User: The target is a transcriptional repressor from Anaerolineales: MEHPDYLRDRFRDEGRRLTTQRRLILEVLQNSERHLDVETLHERVRSRDPRVSLATIYRSLAILKDMGLVEEHSLGQEHAHYEAAQQAPHYHFICCACGRVIEFDSDLVGQAVQDFQRQYGASVTDTHLRLSGRCLQCRNLDKEQHNEA

The starting antibody Fv is: VH: EVQLQESGPSLVKPSQTLSLTCSVTGDSVTSSIWSWIRKFPGNKLEYMGYILPSGITYYHPSLKSRISITRDTSKNQHYLQLSSVTTEDTATYYCANSLDMYWGEGTLVTVSA VL: DIVLTQSPATLSVTPGDSVSLSCRASQSVDEDLHWYQQKSHESPRLLIKYVDILESGIPSRFSGSGSGTDFTLSINSVETEDFGMYFCQQNLNDPYTFGGGTKLEIK

Folding the sequences together gives this model.
């Protein structure tokens, strides 16, 4: 079973193509601990695909920046630096009846993590929240089923 | 509206330097990849080189010893210089934005004694 | 250098015909293959970028397909304004290269 390719879908929705090189460039930035200038990014990308030109890096960064997938940092006359854009955490509700997925955010999850770290002296490196239950539509159908039964 | 306009001499003598200007309207000369492309008699296209937003240039290996691409941000222009021209450099010269993939109108340059 | 070979060199058709133009690369260009149209006394006009993405303002009768080394530009029901030269272009590897072109002309 193939994994969903949300990134490809996002490119398609914006009338753009997620090329092999664009995916590679984003992966290199996402795996970097610090933001990179274009020359360093180019060197790292070429270690995996030696065909990629510096111009391809610039074209790809322009598209990725326009889509909000990378951030550009400029320092006056010097070369710009790039990093993958930070995404806010997204949590999922999954309906047990129909399988509908609802994505949501909550600052309260972040606060709970902070409280745990403070109370127990821990450093949390990964946080997952998945809710399961019945969506509104399925709850309404359950009421109708019980009333007619 | 974005426009690219090539300008320069239409006739150049052999051994001279061909100098062309690309004037950019509606876009920034520092925020894209600016290229020069030429079309020879017989419809053969050659990608000559480009200048990146950083100012770094790339040149076709066959031209590297005689080509220069530069820019002037205050005039919003970029330039082609091709030294030591011969009759084989007769072509229509285009400037282009290689990031958004659009071209100027082109200018015919004839190299003739 | 990546060589792009276009065929046929000339394609003579009647308006209303549907046609396909071929571009074959000497090595993979992945998805970095673009199609341009050039009419007499005009600059090249981008038709299709990245194999199959139609440029804004280009009629839907144009379409592209292919991958890797073998690419096709299709024109469904050719119109009189479509006659001219068609070039493929790759920008994966420096130096960037163009195909030799296909001339689409009236029969």
């Amino acid at each position: 079973m193939e994994h969903p390719d949300y990134l490809r879908d996002r490119f398609r929705d914006e009338g753009r193509r997620l090329t092999t090189q664009r995916r590679l460039i984003l992966e290199v930035l996402q795996n970097s601990e610090r933001h990179l200038d274009v020359e360093t990014l180019h060197e790292r990308v070429r270690s995996r695909d030696p065909r990629v030109s510096l111009a391809t890096i610039y074209r790809s960064l322009a598209i990725l920046k326009d889509m909000g997938l990378v951030e550009e940092h400029s320092l006056g006359q010097e070369h710009a630096h790039y990093e993958a854009a930070q995404q806010a955490p997204h949590y999922h509700f999954i309906c047990c009846a129909c399988g509908r997925v609802i994505e949501f955010d909550s600052d309260l999850v972040g606060q709970a993590v902070q409280d745990f770290q403070r109370q127990y002296g821990a450093s949390v490196t990964d946080t997952h929240l998945r809710l399961s239950g019945r969506c509104l539509q399925c709850r309404n159908l359950d009421k109708e089923q019980h009333n007619e039964a | 509206e974005v426009q690219l306009q090539e300008s320069g001499p239409s006739l150049v003598k052999p051994s001279q330097t061909l100098s062309l200007t690309c004037s950019v309207t509606g876009d920034s000369v520092t925020s894209s990849i600016w290229s020069w492309i030429r079309k020879f008699p017989g419809n053969k296209l050659e990608y000559m080189g480009y200048i990146l937003p950083s100012g770094i240039t790339y040149y076709h290996p066959s031209l590297k010893s005689r080509i220069s691409i530069t820019r002037d941000t205050s005039k919003n222009q970029h330039y082609l210089q091709l030294s030591s021209v011969t009759t084989e450099d007769t072509a229509t010269y285009y400037c282009a934005n290689s990031l958004d993939m659009y071209w100027g109108e082109g200018t015919l340059v004839t190299v003739s004694a | 250098d990546i060589v792009l070979t276009q065929s046929p060199a000339t394609l003579s058709v009647t308006p209303g015909d549907s046609v396909s133009l071929s571009c074959r690369a000497s090595q993979s260009v992945d998805e970095d293959l673009h199609w341009y149209q050039q009419k007499s006394h005009e600059s090249p006009r981008l038709l299709i970028k990245y194999v199959d993405i139609l440029e804004s303002g280009i009629p839907s009768r144009f379409s592209g397909s292919g991958s890797g080394t073998d690419f096709t530009l299709s024109i469904n029901s050719v119109e009189t304004e479509d006659f001219g030269m068609y070039f493929c272009q790759q920008n994966l590897n420096d130096p960037y290269t163009f195909g030799g072109g296909t001339k689409l002309e009236i029969k």

How does it sit?

Model: The heavy chain (HC) covers a target helix carrying Leu54, Ala55, Tyr58, Arg59 and Ala62, mostly with hydrophobic side chains. The light chain (LC) also reaches Arg59, and meets a basic surface that includes the target's loop residues Arg17 and Arg51. Residues marked HC or LC are the binder's, numbered sequentially along each chain. Every structure and binding outcome here is computed, not measured.

User: What does LC V51I do in CDR-L2?

Model: It is predicted to be harmless, with no real gain. Valine and isoleucine both only graze target Arg17, so the extra carbon seems to add little. The starting design remains the current lead.

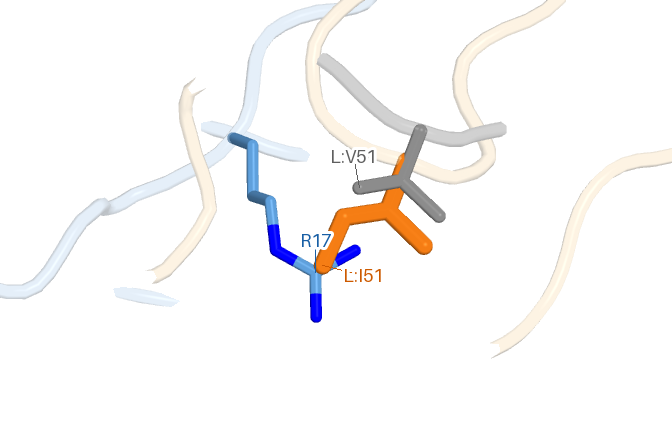
LC V51I beside target Arg17, with the old side chain gray, the new one orange and the target blue. Throughout, dashed lines are the polar contacts of just the one model drawn; a bond that most other predictions lack is treated as absent in the text.

User: And HC P53T with LC E31Q?

Model: The pair is predicted to be very harmful. In the current lead, HC Pro53 in CDR-H2 rests against target Tyr58, while LC Glu31 in CDR-L1 hydrogen-bonds to target Thr20's side chain and backbone. The variant cannot be placed reliably, and neither edit can be blamed alone.

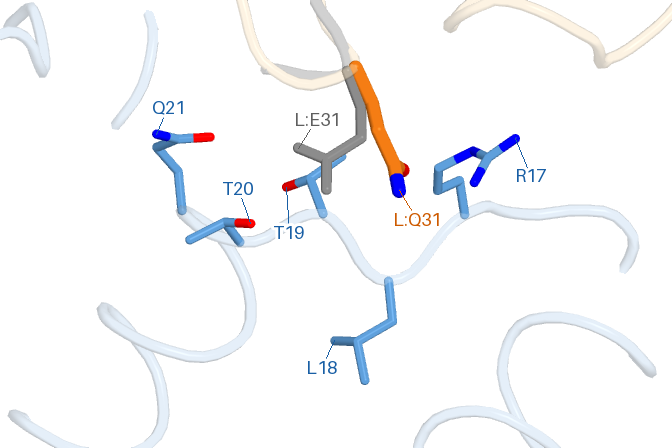
LC E31Q, overlaid on the earlier design's pose, near target Arg17, Thr19 and Thr20.

User: What about HC I56H in CDR-H2?

Model: This edit is predicted to be harmless, and the current lead stays. Isoleucine's contact with target Leu54 gives way to histidine's faint touch on target Glu39, suggesting that this hydrophobic contact is dispensable.

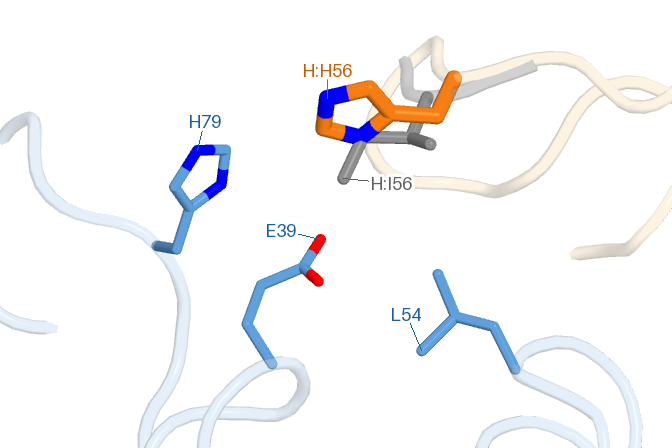
HC I56H with target Glu39, Leu54 and His79.

User: How does LC I53V/L92N fare?

Model: The prediction is that it is very harmful. LC Ile53 in CDR-L2 lies against target Arg16 and Arg17, and LC Leu92 in CDR-L3 against target Gln21 and Arg51. Both edits remove nonpolar surface that could cover arginine stems, but the variant's placement is too uncertain to confirm that explanation.

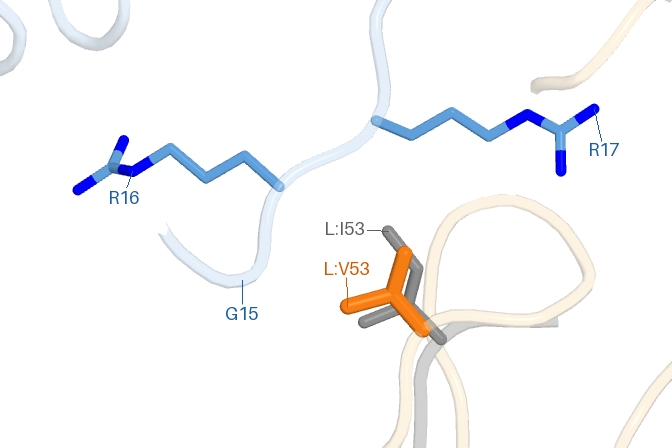
LC I53V near target Gly15, Arg16 and Arg17.

User: What happens with HC P53Y alone?

Model: It is predicted to be very harmful. Proline's compact ring meets target Tyr58, whereas the tyrosine variant has no dependable bound arrangement. Together with the threonine variant, this suggests that proline provides a fit or loop shape that is hard to replace.

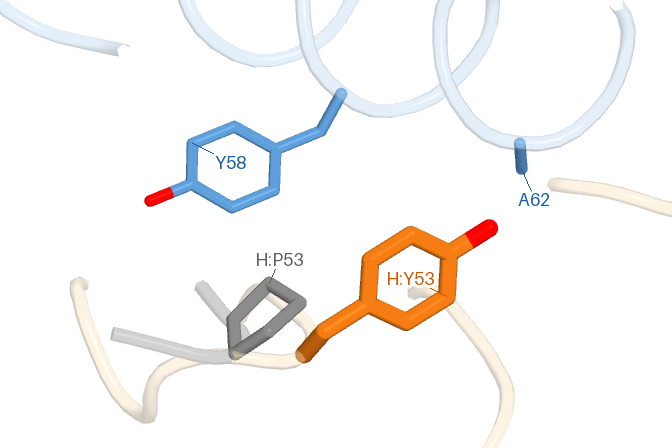
HC P53Y beside target Tyr58 and Ala62.

User: And LC E31S?

Model: Serine here is predicted to be harmful. Glutamate lies along target Arg17 and Thr19 while hydrogen-bonding to Thr20. Serine probably lacks the necessary reach and charge, although the model leaves its contacts unresolved.

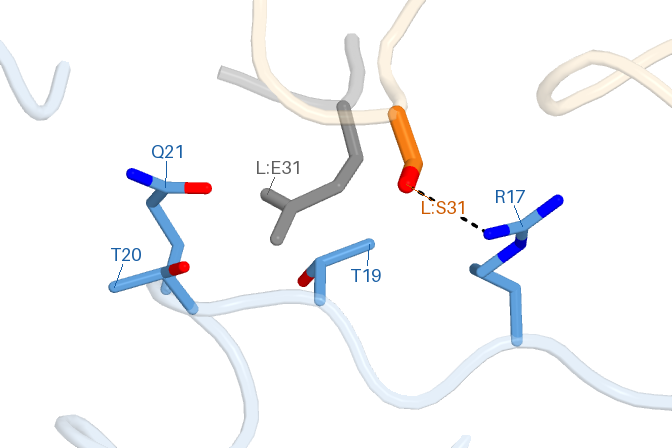
LC E31S with target Arg17, Thr19, Thr20 and Gln21.

User: What does LC D52N/L92I do?

Model: Together these edits are predicted to be harmful. LC Asp52's salt bridge from CDR-L2 to target Arg17 becomes a neutral hydrogen bond, while LC Ile92 keeps leucine's contacts with target Gln21 and Arg51. LC Glu31 also loses its bond to the target Thr20 backbone. The missing charge is a plausible cause, but it is not isolated.

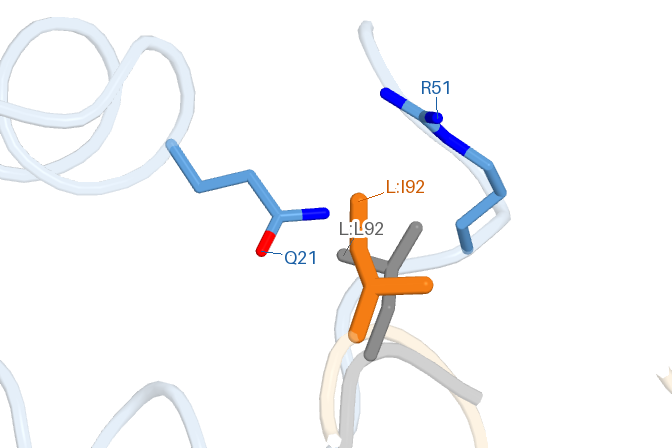
LC L92I near target Gln21 and Arg51.

User: How about HC S54N in CDR-H2?

Model: It is predicted to be helpful, and this variant becomes the current lead. Asparagine keeps serine's hydrogen bond to target Tyr58 and also settles against that residue. The added contact may outweigh the loss of LC Ser28's backbone bond to target Arg51. LC Asp30 also no longer sits close to the like-charged target Asp49, which could contribute.

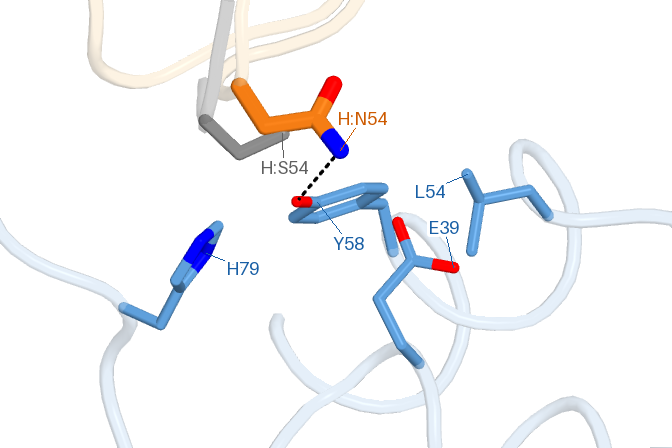
HC S54N with target Leu54, Tyr58 and His79.

User: And HC L99I in CDR-H3?

Model: Predicted to be helpful, this edit joins HC S54N in the current lead. Both isomers touch target Arg59 and Ala62, so the contacts do not explain the gain. Branching nearer the backbone may simply fit better.

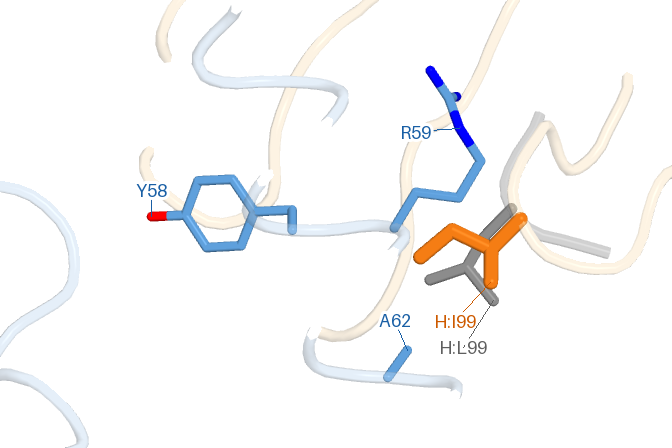
HC L99I beside target Tyr58, Arg59 and Ala62.

User: What about HC L52I with LC N91D?

Model: That combination is predicted to be very harmful. In CDR-H2, HC Ile52 retains leucine's contacts with target Leu54 and Tyr58 but loses Ala55. In CDR-L3, LC Asn91 only brushes target Arg59 in the current lead, while aspartate forms a salt bridge and backbone hydrogen bond with it. A poorer fit on the helix or the cost of burying a charge might outweigh those gains.

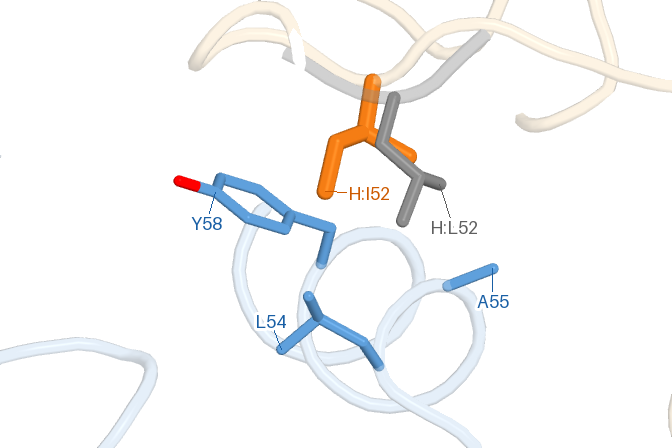
HC L52I with target Leu54, Ala55 and Tyr58.

User: How does LC V51D/N93L fare?

Model: The pair is predicted to be helpful, and both edits enter the current lead. LC Asp51 turns valine's glancing contact with target Arg17 into a salt bridge. In CDR-L3, LC Leu93 leans on target Arg51, where asparagine by now has no stable contact. Arginine offers both a charged tip and a nonpolar stem, so either edit, or both, could be responsible.

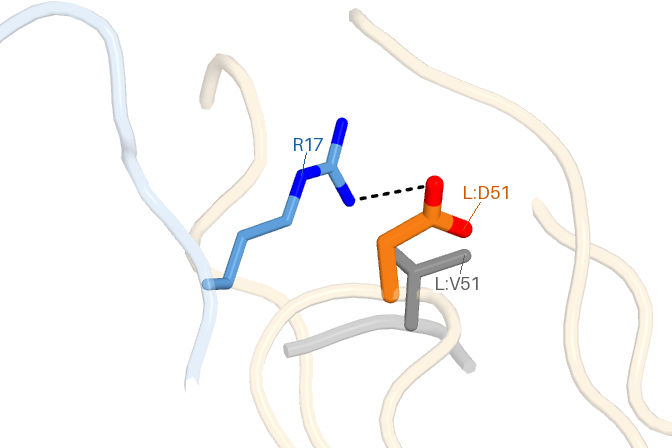
LC V51D beside target Arg17.

User: What does LC I53Q do?

Model: It is predicted to be harmful. Isoleucine covers target Gly15, Arg16 and Arg17. Glutamine hydrogen-bonds to that loop's backbone but gives up the snug contact with Arg17, and HC Ser98 loses its backbone bond to target Arg59. Nonpolar cover appears to be worth more here than added hydrogen bonds.

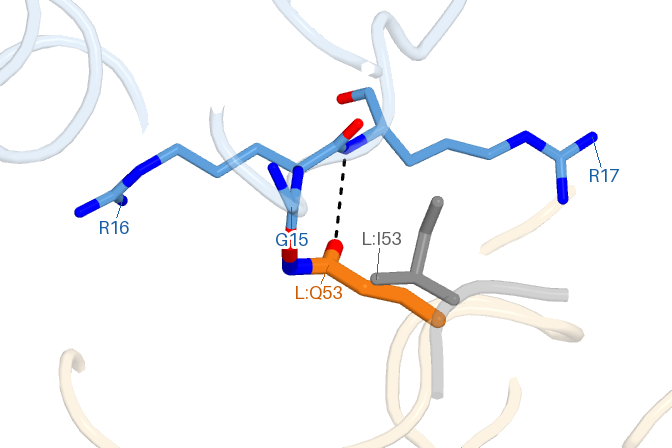
LC I53Q with target Gly15, Arg16 and Arg17.

User: And HC I33E with LC L93D?

Model: This variant is predicted to be very harmful. In CDR-H1, HC Glu33 trades isoleucine's contact with target Ala55 for a salt bridge to Arg59, while LC Asp93 retains little of leucine's contact with target Arg51. Lost hydrophobic contact may be the cause, though each edit's share is unknown.

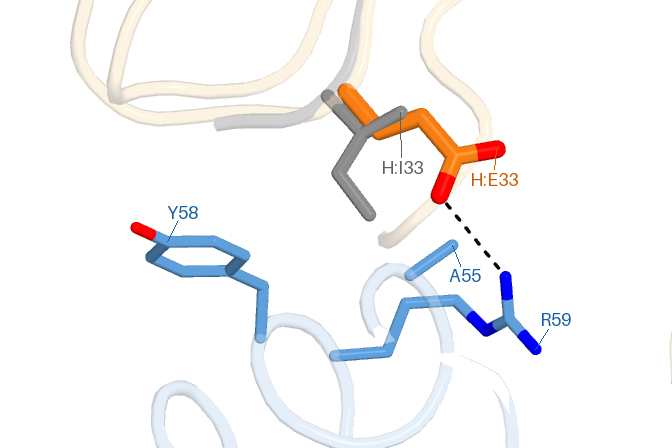
HC I33E near target Ala55, Tyr58 and Arg59.

User: What about HC Y50D in CDR-H2?

Model: Aspartate there is predicted to be very harmful. Tyrosine sits against target Ala55, but its replacement makes no lasting target contact, and LC Glu31 loses a hydrogen bond to target Thr20. A short, charged side chain probably cannot fill the space beside alanine's methyl group.

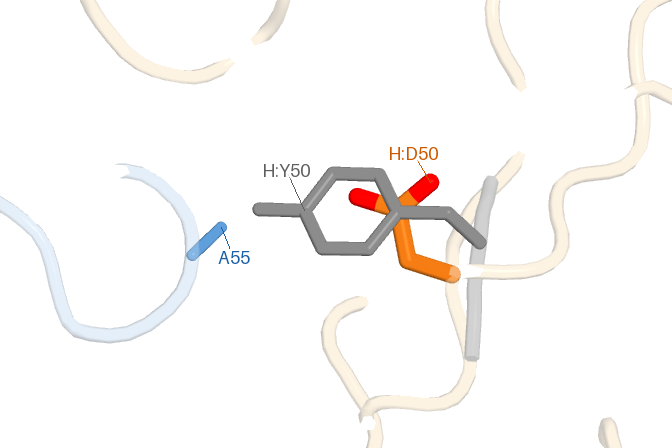
HC Y50D beside target Ala55.

User: How does LC E31D/N91G fare?

Model: These edits are predicted to be very harmful together. LC Asp31 gains a salt bridge to target Arg17 but loses glutamate's bonds to Thr20. LC Gly91 replaces asparagine's faint contacts with a backbone bond to target Arg59, and LC Tyr50 no longer lies against target Arg17 and Thr19. The shorter acid may not reach Thr20, though glycine's flexibility could also matter.

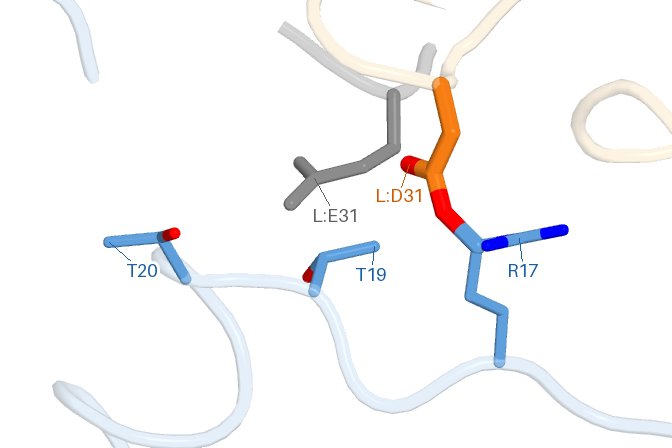
LC E31D with target Arg17, Thr19 and Thr20.

User: Which design comes out best overall?

Model: The one carrying HC S54N/L99I and LC V51D/N93L, which is predicted to bind far better than the start and has a confidently modelled interface.

Its sequence is: VH: EVQLQESGPSLVKPSQTLSLTCSVTGDSVTSSIWSWIRKFPGNKLEYMGYILPNGITYYHPSLKSRISITRDTSKNQHYLQLSSVTTEDTATYYCANSIDMYWGEGTLVTVSA VL: DIVLTQSPATLSVTPGDSVSLSCRASQSVDEDLHWYQQKSHESPRLLIKYDDILESGIPSRFSGSGSGTDFTLSINSVETEDFGMYFCQQNLLDPYTFGGGTKLEIK

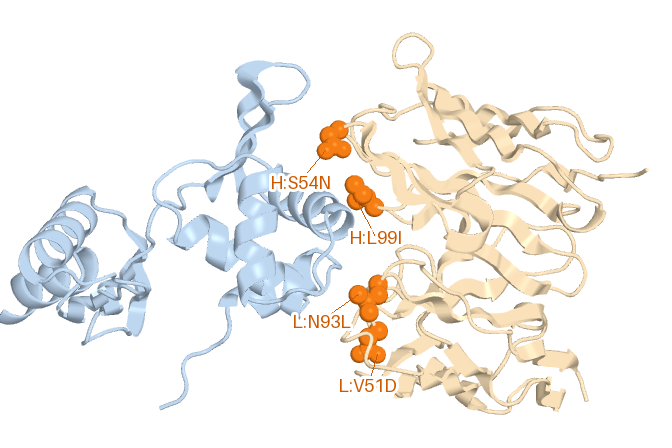
The final complex, with the target pale blue, the binder pale orange and side chains that differ from the start as orange spheres.

User: What does this target want from a binder?

Model: Along the target helix from Leu54 to Ala62, the predictions favor closely fitting nonpolar or aromatic side chains: HC Ile33, Tyr50, Leu52, Pro53 and Ile99. HC Asn54 adds an amide against target Tyr58, while HC position 56 tolerates histidine.

On the basic surface, they favor a long acid, LC Glu31, reaching target Thr20, and short acids, LC Asp51 and Asp52, at target Arg17. LC Tyr50 and Ile53 cover that arginine's loop, and LC Leu93 covers target Arg51. Several of these preferences rest on paired edits, and LC Tyr50's on contacts alone.

They disfavor replacing HC Pro53, shortening LC Glu31, or putting an acid at HC Tyr50 or an amide at LC Ile53. Even on this arginine-rich target, variants that gain a salt bridge while giving up close hydrophobic contacts are predicted to bind worse.